# Minibinder design against a Dysgonomonas lipocalin family protein

The target was a lipocalin family protein from Dysgonomonas.

Target sequence: MKNISLLLLIPFFMLLSCSDDNSESPDNTNPVLNLTNEQIAGTYTLSRATDRNDNPINLGCDLSKITYEFKADGSALHKRCSQDYNDHTWKRDKDKITIYGDGIMGDGQNYKLQINSTNKNIELVLVSSTEIVIYSRN

Starting binder: MKTIIEKVRAKSKEEAKRIIRERKERIKEEYGDNVAMTEVLYQKDKNIYRLIVYVRGENPGEDGQYIVIVEVEVD

Predicted starting complex, target first:
Amino acid sequence: MKNISLLLLIPFFMLLSCSDDNSESPDNTNPVLNLTNEQIAGTYTLSRATDRNDNPINLGCDLSKITYEFKADGSALHKRCSQDYNDHTWKRDKDKITIYGDGIMGDGQNYKLQINSTNKNIELVLVSSTEIVIYSRN
Amino acid sequence: MKTIIEKVRAKSKEEAKRIIRERKERIKEEYGDNVAMTEVLYQKDKNIYRLIVYVRGENPGEDGQYIVIVEVEVD
Repeated sequence: MKNISLLLLIPFFMLLSCSDDNSESPDNTNPVLNLTNEQIAGTYTLSRATDRNDNPINLGCDLSKITYEFKADGSALHKRCSQDYNDHTWKRDKDKITIYGDGIMGDGQNYKLQINSTNKNIELVLVSSTEIVIYSRN
Repeated sequence: MKTIIEKVRAKSKEEAKRIIRERKERIKEEYGDNVAMTEVLYQKDKNIYRLIVYVRGENPGEDGQYIVIVEVEVD
């Protein structure tokens, strides 16, 4: 007997979604989806930079000196240690934030926009194969 | 911790980006799995691209961590 849950439900679920909102978060109660750009705008301070085993990455300065300031017009100021970088922009697509800067990395860096369940801070979260990076606004 | 800085000049932004790509790949090959994070930033008022590579030390608590910076100034 075939495993019915594997064969029938998952593929048809994708077909049912092919025209519309499947690009949205599966959890439609995600509260960040209701935030405007004005509400997202603000200063996000680096709160975590680790590898996948929770070992800190030494960034050469205190995490509190590493920030993104988002403005509602889509511009951004990045501060890193003693340096200011003002060529950045940001864009939002649902719960995805892309931070964009000039140069060969012009594809930008994607972050997930979320609310931390414990402290209720708005967060920008990057989880890659090598690192975990979190910026937080309270 | 060591900070290693290479300074390079380029005649154009296009050349600077090519240099950054080449150096990034070379540094990743040299340090392998010890590369923890990379970043490319552009400082507009100085017309400088910075590749910043954060490299782990081999042992926990070891003082041998590296930051490798390649600064490419555009004429």

All structures and binding effects described here came from computation, not from measurement.

## Strands 2 and 3, facing target R80 and Y85

Scoring K17→F with E39→D suggested far poorer binding than the template (the best design so far, here the starting binder). Binder K17, in helix 1, had only grazed target D102, while E39, on strand 2, had formed a salt bridge with target R80. Aspartate keeps the charge but may have been too short to bridge. The candidate could not be placed reliably on the target, so this remained an inference.

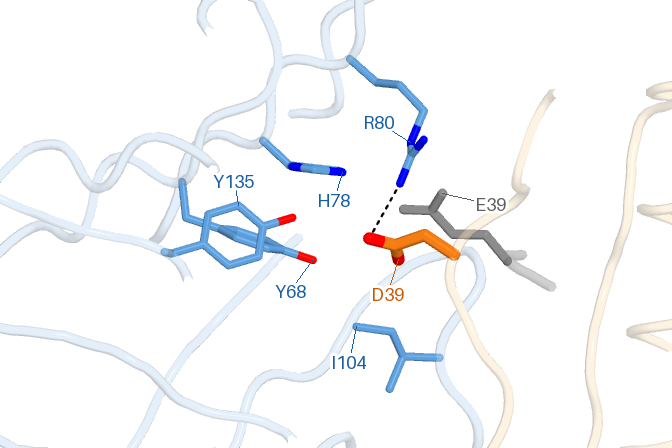
E39→D near target H78, R80 and I104, with the old side chain in gray, the new one in orange and target residues in blue. Dashes in these pictures mark polar contacts in a single prediction; some don't hold up in repeat predictions, and the text doesn't count them.

The K17→I, M37→R candidate's affinity was estimated to be much lower than the template's. Binder M37, on strand 2, had rested against target I57. The pair removed a charge near target D102 and added one beside a hydrophobic residue, but without a dependable model of the complex neither could be blamed.

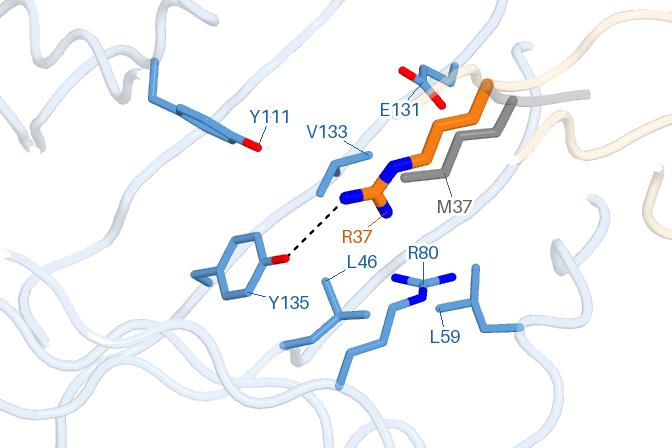
M37→R near target L59, R80, E131 and V133.

After K24→R and Y54→W, the binder was predicted to hold the target far more loosely. Binder K24, in helix 1, had no lasting contact, whereas Y54, on strand 3, had packed against target L59 and hydrogen bonded to target R80. Tryptophan is bulkier and lacks the hydroxyl, making it the likelier cause, although its placement was unresolved.

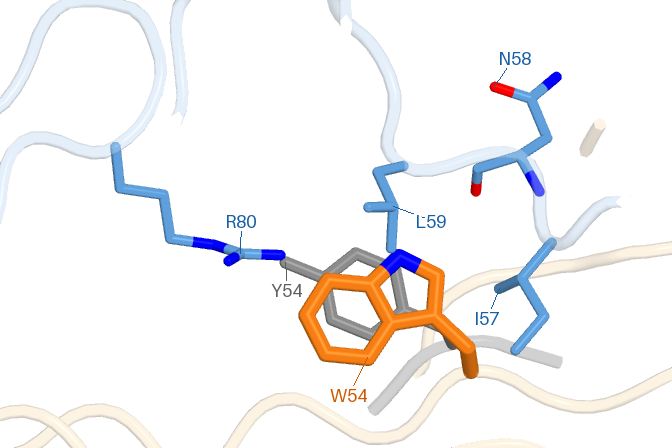
Y54→W near target I57, L59 and R80.

Modelling L41→E with R50→K pointed to much poorer binding. Both binder residues had met target Y85: L41 by packing from strand 2, and R50 by a hydrogen bond from strand 3. Glutamate put a charge on a nonpolar contact, and lysine lacks arginine's reach and broad hydrogen-bonding group. No convincing binding mode emerged.

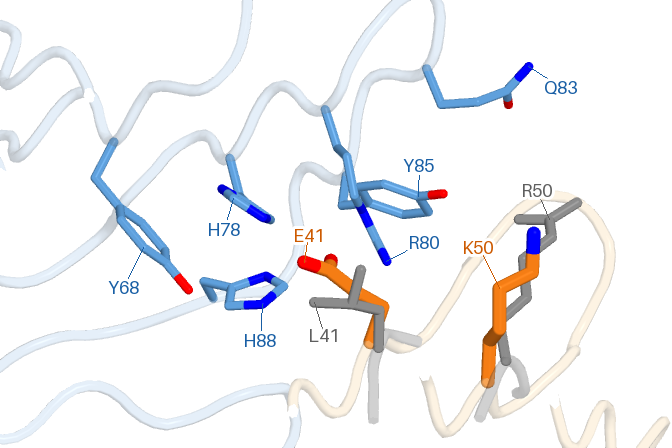
L41→E and R50→K near target H78, R80, Q83 and Y85.

For K17→N with Y42→R, estimated affinity fell far below the template's. Binder Y42, on strand 2, had lain against target D87 and D102. Arginine might seem a good partner for these aspartates, yet the complex became uncertain. The ring's shape may have mattered more than charge, though losing K17 could also have contributed.

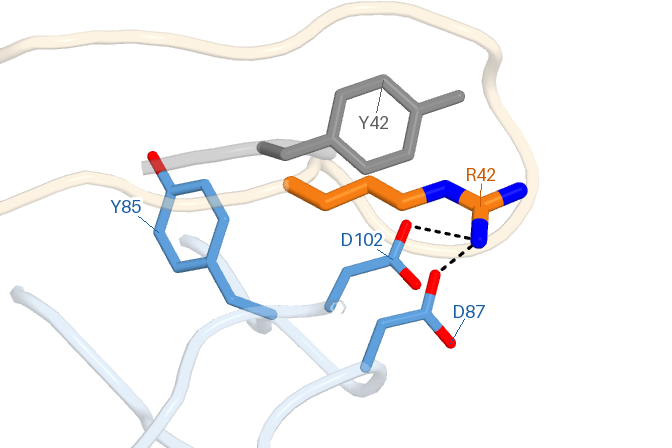
Y42→R near target Y85, D87 and D102.

With E39→W and Q65→F, the binder was expected to grip much more weakly. Tryptophan removed the charge that paired with target R80, and phenylalanine replaced a polar loop residue that had touched target N58. Both polar sites may have been unsuited to large rings, but no trustworthy pose was found.

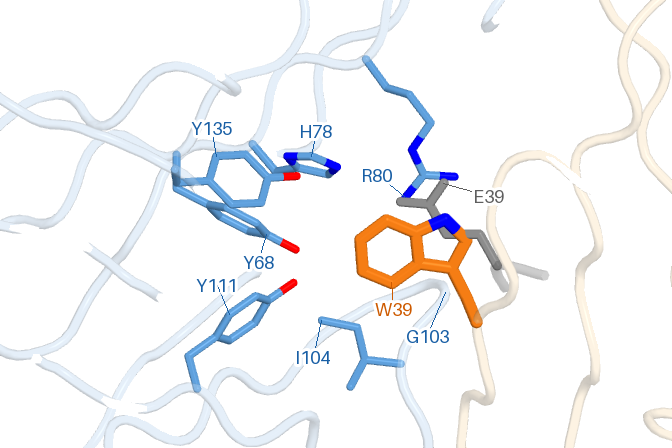
E39→W near target H78, R80 and I104.

Scoring T38→V with I69→T suggested better binding, and this candidate became the template. Neither binder position, on strands 2 and 4 respectively, touched the target consistently before or after. Neighbouring M37 did gain packing against target L59. Valine favors strands and may have steadied strand 2, but the contacts did not clearly explain the gain or assign it to either mutation.

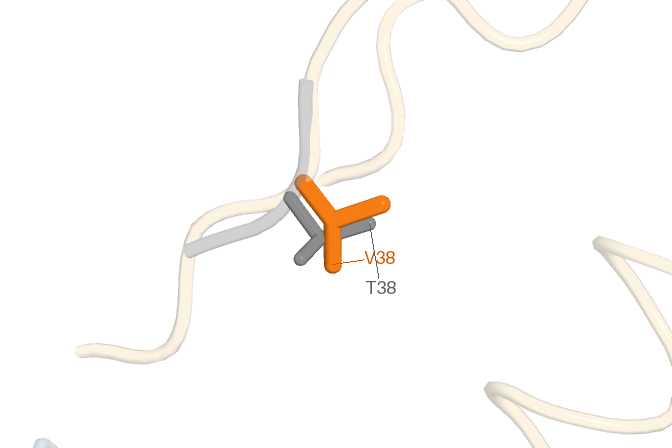
T38→V, with no target residue close enough to be drawn.

## The interface around target Y85, D87 and D102

The affinity of the K44→Q, R50→F candidate was estimated to be far lower than the new template's. Binder K44, in the loop after strand 2, had rested on target D87. Glutamine removed its positive charge, while phenylalanine could not reproduce R50's hydrogen bond to target Y85. The candidate's position on the target was left in doubt.

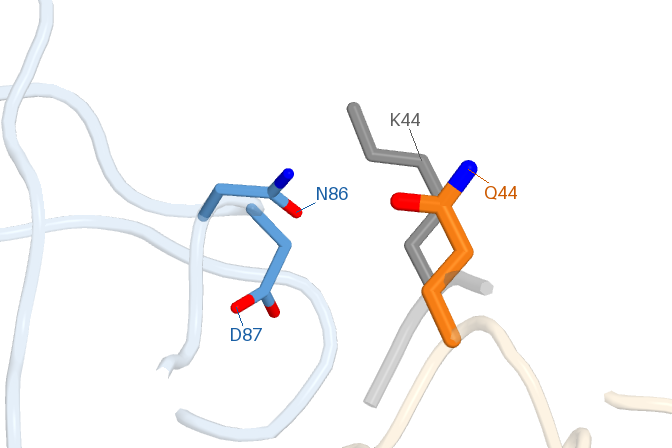
K44→Q near target N86 and D87.

After A36→F and Y42→M, the modelled hold on the target was much looser. The small binder A36, on strand 2, had packed against target I57, where a rigid ring may not have fitted. Methionine also gave up Y42's flat surface against target D87 and D102. There was no reliable complex to distinguish these explanations.

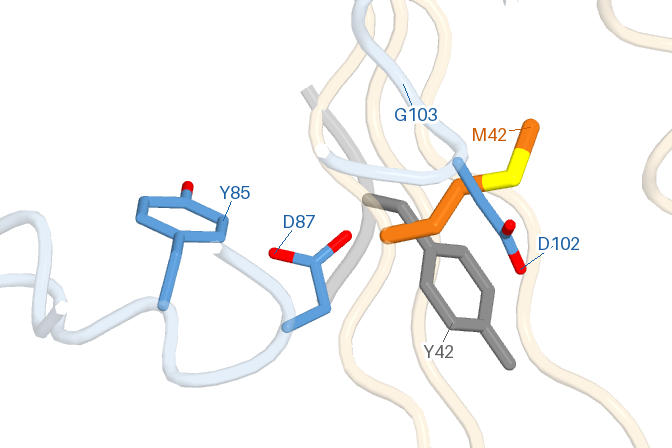
Y42→M near target Y85, D87, D102 and G103.

Calculations on Y42→K with R50→S indicated far poorer binding. Binder K42 formed a salt bridge with target D87 but no longer packed on D102, and S50 lost the hydrogen bond to target Y85. Elsewhere, binder K13 in helix 1 lost its salt bridge to target D102, and K44 left target D87. Binder V40 moved from target G103 to D102 and M105, and K17 reached target I104. The new contacts apparently did not repay the losses.

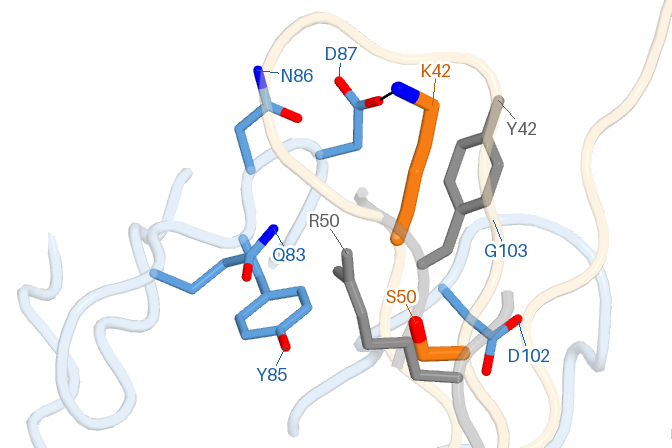
Y42→K and R50→S near target Y85, D87 and D102.

The E39→G, L41→Q candidate had a much lower estimated affinity than the template. Glycine removed both the packing and the salt bridge with target R80, and it tends to destabilize strands. Glutamine made the binder's contact with target Y85 polar. Either could have explained the lack of a credible pose.

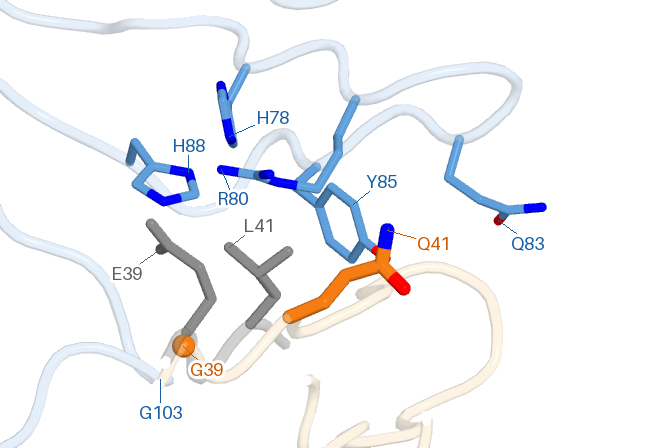
L41→Q and E39→G near target H78, R80 and Y85, with the variant laid onto the earlier design's pose.

After L41→M and I67→A, the binder was predicted to hold on far less tightly. Binder M41 kept the contact with target Y85 and also reached R80, while A67, on strand 4, lost isoleucine's faint touch on target L59 and G60. The whole binder shifted. Flexible methionine may have seated it less well than branched leucine, or alanine may have weakened the binder's own packing.

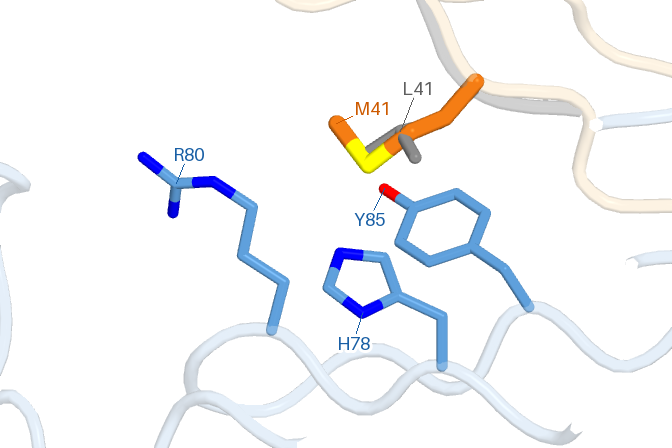
L41→M near target H78, R80 and Y85, with the old binder laid onto the new pose.

Scoring Y42→S with K44→T suggested much weaker binding. Binder S42 still touched target D102 and hydrogen bonded to D87 and to the backbone of G101 and D102. Binder T44 bonded to target D87 through both side chain and backbone. Binder K17, L41 and Q43 gained contacts with target I104, H78 and D84 respectively, but the K13 salt bridge and V40's packing on target G103 disappeared. Exposed hydrogen bonds compete with water, which may be why they did not make up for the lost ring and charge.

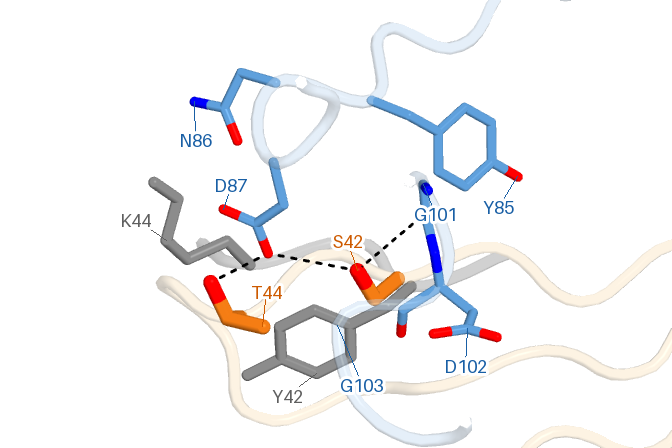
Y42→S and K44→T near target D87, G101 and D102.

With K44→L and R50→Y, affinity was estimated to be far below the template's. Leucine put a nonpolar group beside target D87. Tyrosine can hydrogen bond, but probably not with the geometry that binder R50 had offered target Y85. The binding mode was again uncertain.

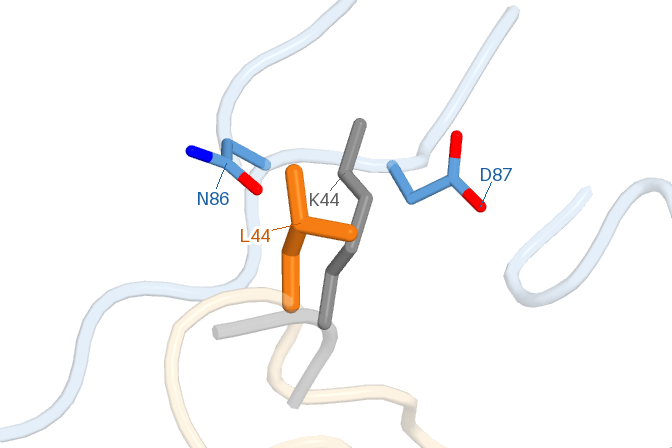
K44→L near target N86 and D87.

## The interface around target I57, T130 and E131

After N34→K and A36→L, the binder was predicted to hold the target more tightly, and this candidate became the template. Binder position 34, in a loop, made no lasting contact in either form. L36 kept the packing on target I57 and added a backbone hydrogen bond to target T130. Binder E62, in another loop, gained contact with target P56 and N58, while M37 left target I57. Leucine plausibly filled this site better than alanine, though it was never tested without K34.

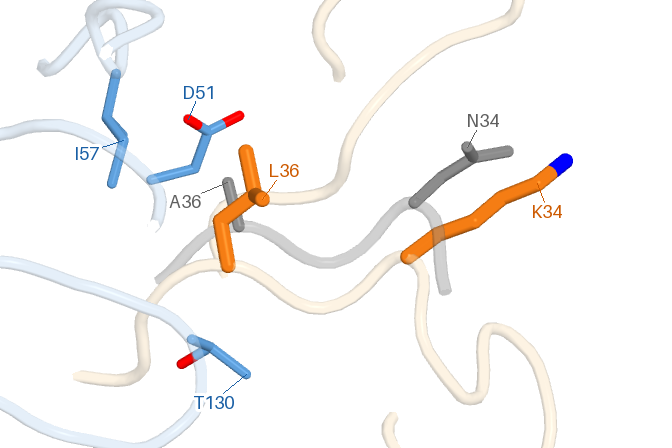
A36→L and N34→K near target D51, I57 and T130.

Modelling L36→W with R50→M suggested far poorer binding than this template. Tryptophan, like phenylalanine earlier, may have been too bulky beside target I57 and T130. Methionine also removed the binder's hydrogen-bonding group facing target Y85. No dependable pose was obtained, and the two effects could not be separated.

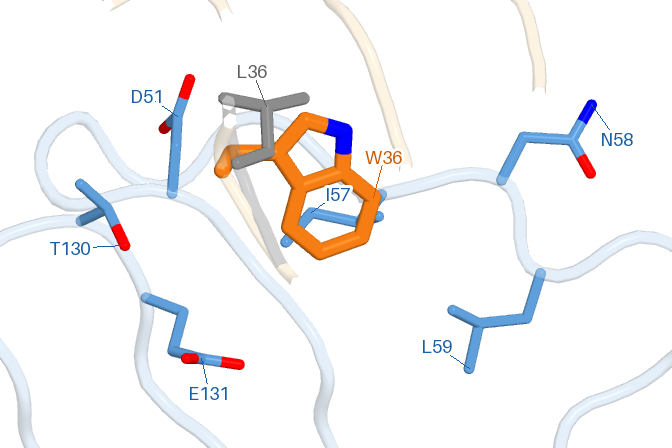
L36→W near target I57, T130 and E131, with the variant laid onto the earlier design's pose.

## Helix 1 and the central strands

The K13→Q, Q43→K candidate's affinity was estimated to be close to the template's, and it was not adopted. Binder Q13 lost the salt bridge to target D102. On strand 2, K43 kept the packing on target Y85 and traded glutamine's hydrogen bond to target Q83 for one to the backbone of D84. Either the changes offset each other or the lost bonds had contributed little.

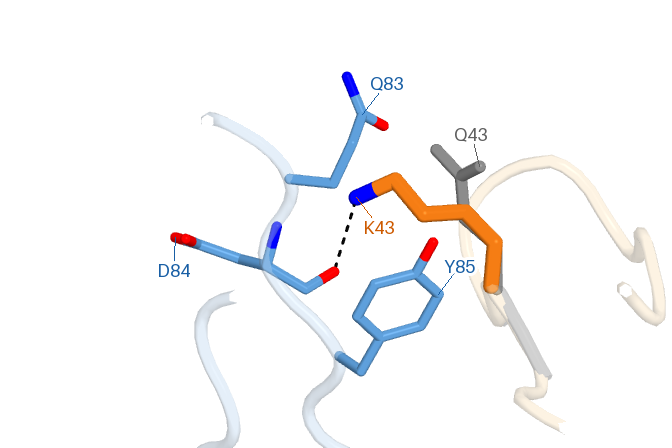
Q43→K near target Q83, D84 and Y85.

After I20→L and M37→R, the binder was expected to hold on about as tightly as the template, which was retained. In helix 1, L20 lost isoleucine's contact with target M105. Binder R37 gave up packing on target L59 but stayed against E131 and formed a salt bridge with it. Binder I52 gained contact with target R80, while the salt bridges from binder K13 to target D102 and binder R56 to target D51 were lost. Arginine was thus tolerated here, hinting that the earlier loss with M37→R owed more to K17→I or to the different template.

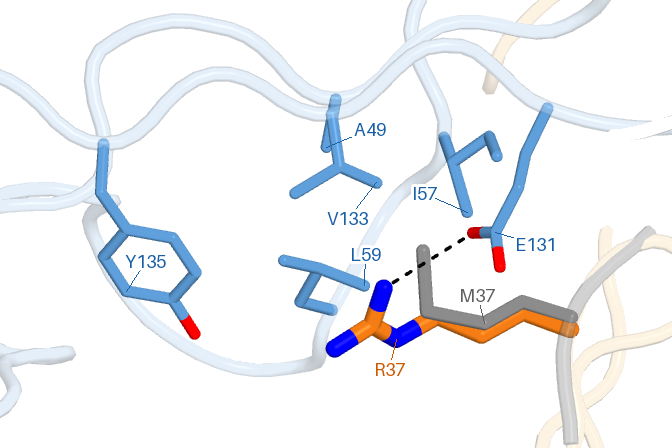
M37→R near target I57, L59, E131 and V133.

Scoring Y42→K with Y54→D suggested far poorer binding. The binder lost one ring against target D87 and D102 and another against target I57 and L59. Aspartate might have attracted target R80, Y54's hydrogen-bond partner, but it is short and ill suited to hydrophobic neighbours. The complex could not be modelled with confidence.

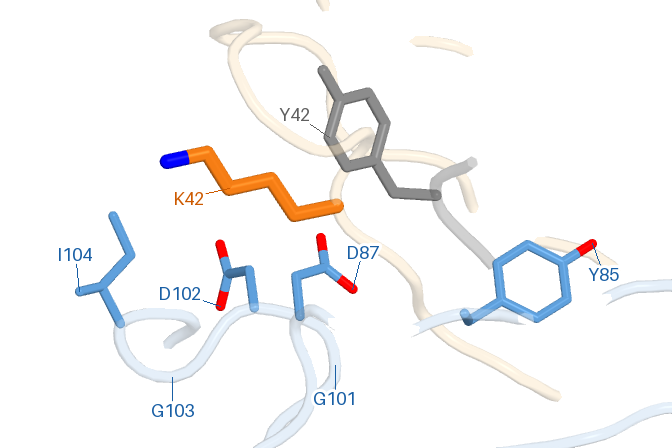
Y42→K near target Y85, D87 and D102.

## The final design and what the target wants

The best design carried N34→K, A36→L, T38→V and I69→T. It was predicted to bind far better than the starting binder, and its interface was modelled with confidence.

Final binder: MKTIIEKVRAKSKEEAKRIIRERKERIKEEYGDKVLMVEVLYQKDKNIYRLIVYVRGENPGEDGQYIVTVEVEVD

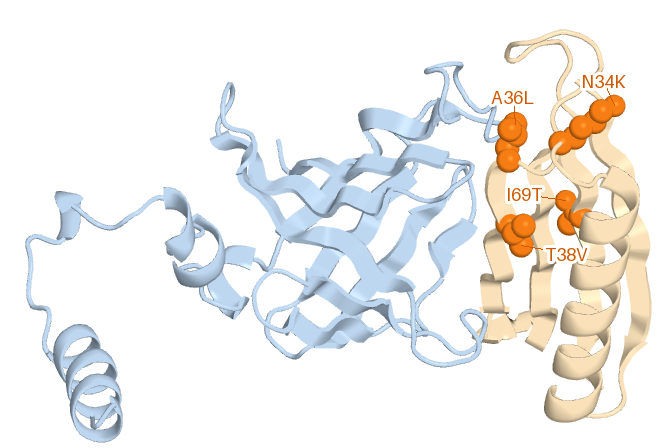
The final complex, with the target in pale blue, the binder in pale orange and the side chains that differ from the start as orange spheres.

The predictions favored preserving the binder's strands 2 and 3, which carried most of the interface. They favored a full-length acid at E39 for target R80, and branched L41 with hydrogen-bonding R50 for target Y85. They also favored tyrosine at 42 against target D87 and D102, and at 54 against target I57, L59 and R80. Lysine was preferred at 44, in the loop near target D87, and at 17, which in the final model paired with target D102 and packed on M105. Every candidate that replaced one of these residues was predicted to be far worse, though all mutations came in pairs, leaving individual contributions uncertain.

Predicted gains came with a medium-sized aliphatic side chain at binder position 36, beside target I57, and with changes at 34, 38 and 69, outside direct contact. Binder positions 13, 20, 37 and 43 accepted the substitutions tested on the final template. The predictions argued against large rings at 36, polar residues at 41, and giving up either of those tyrosines for a new salt bridge or extra hydrogen bonds.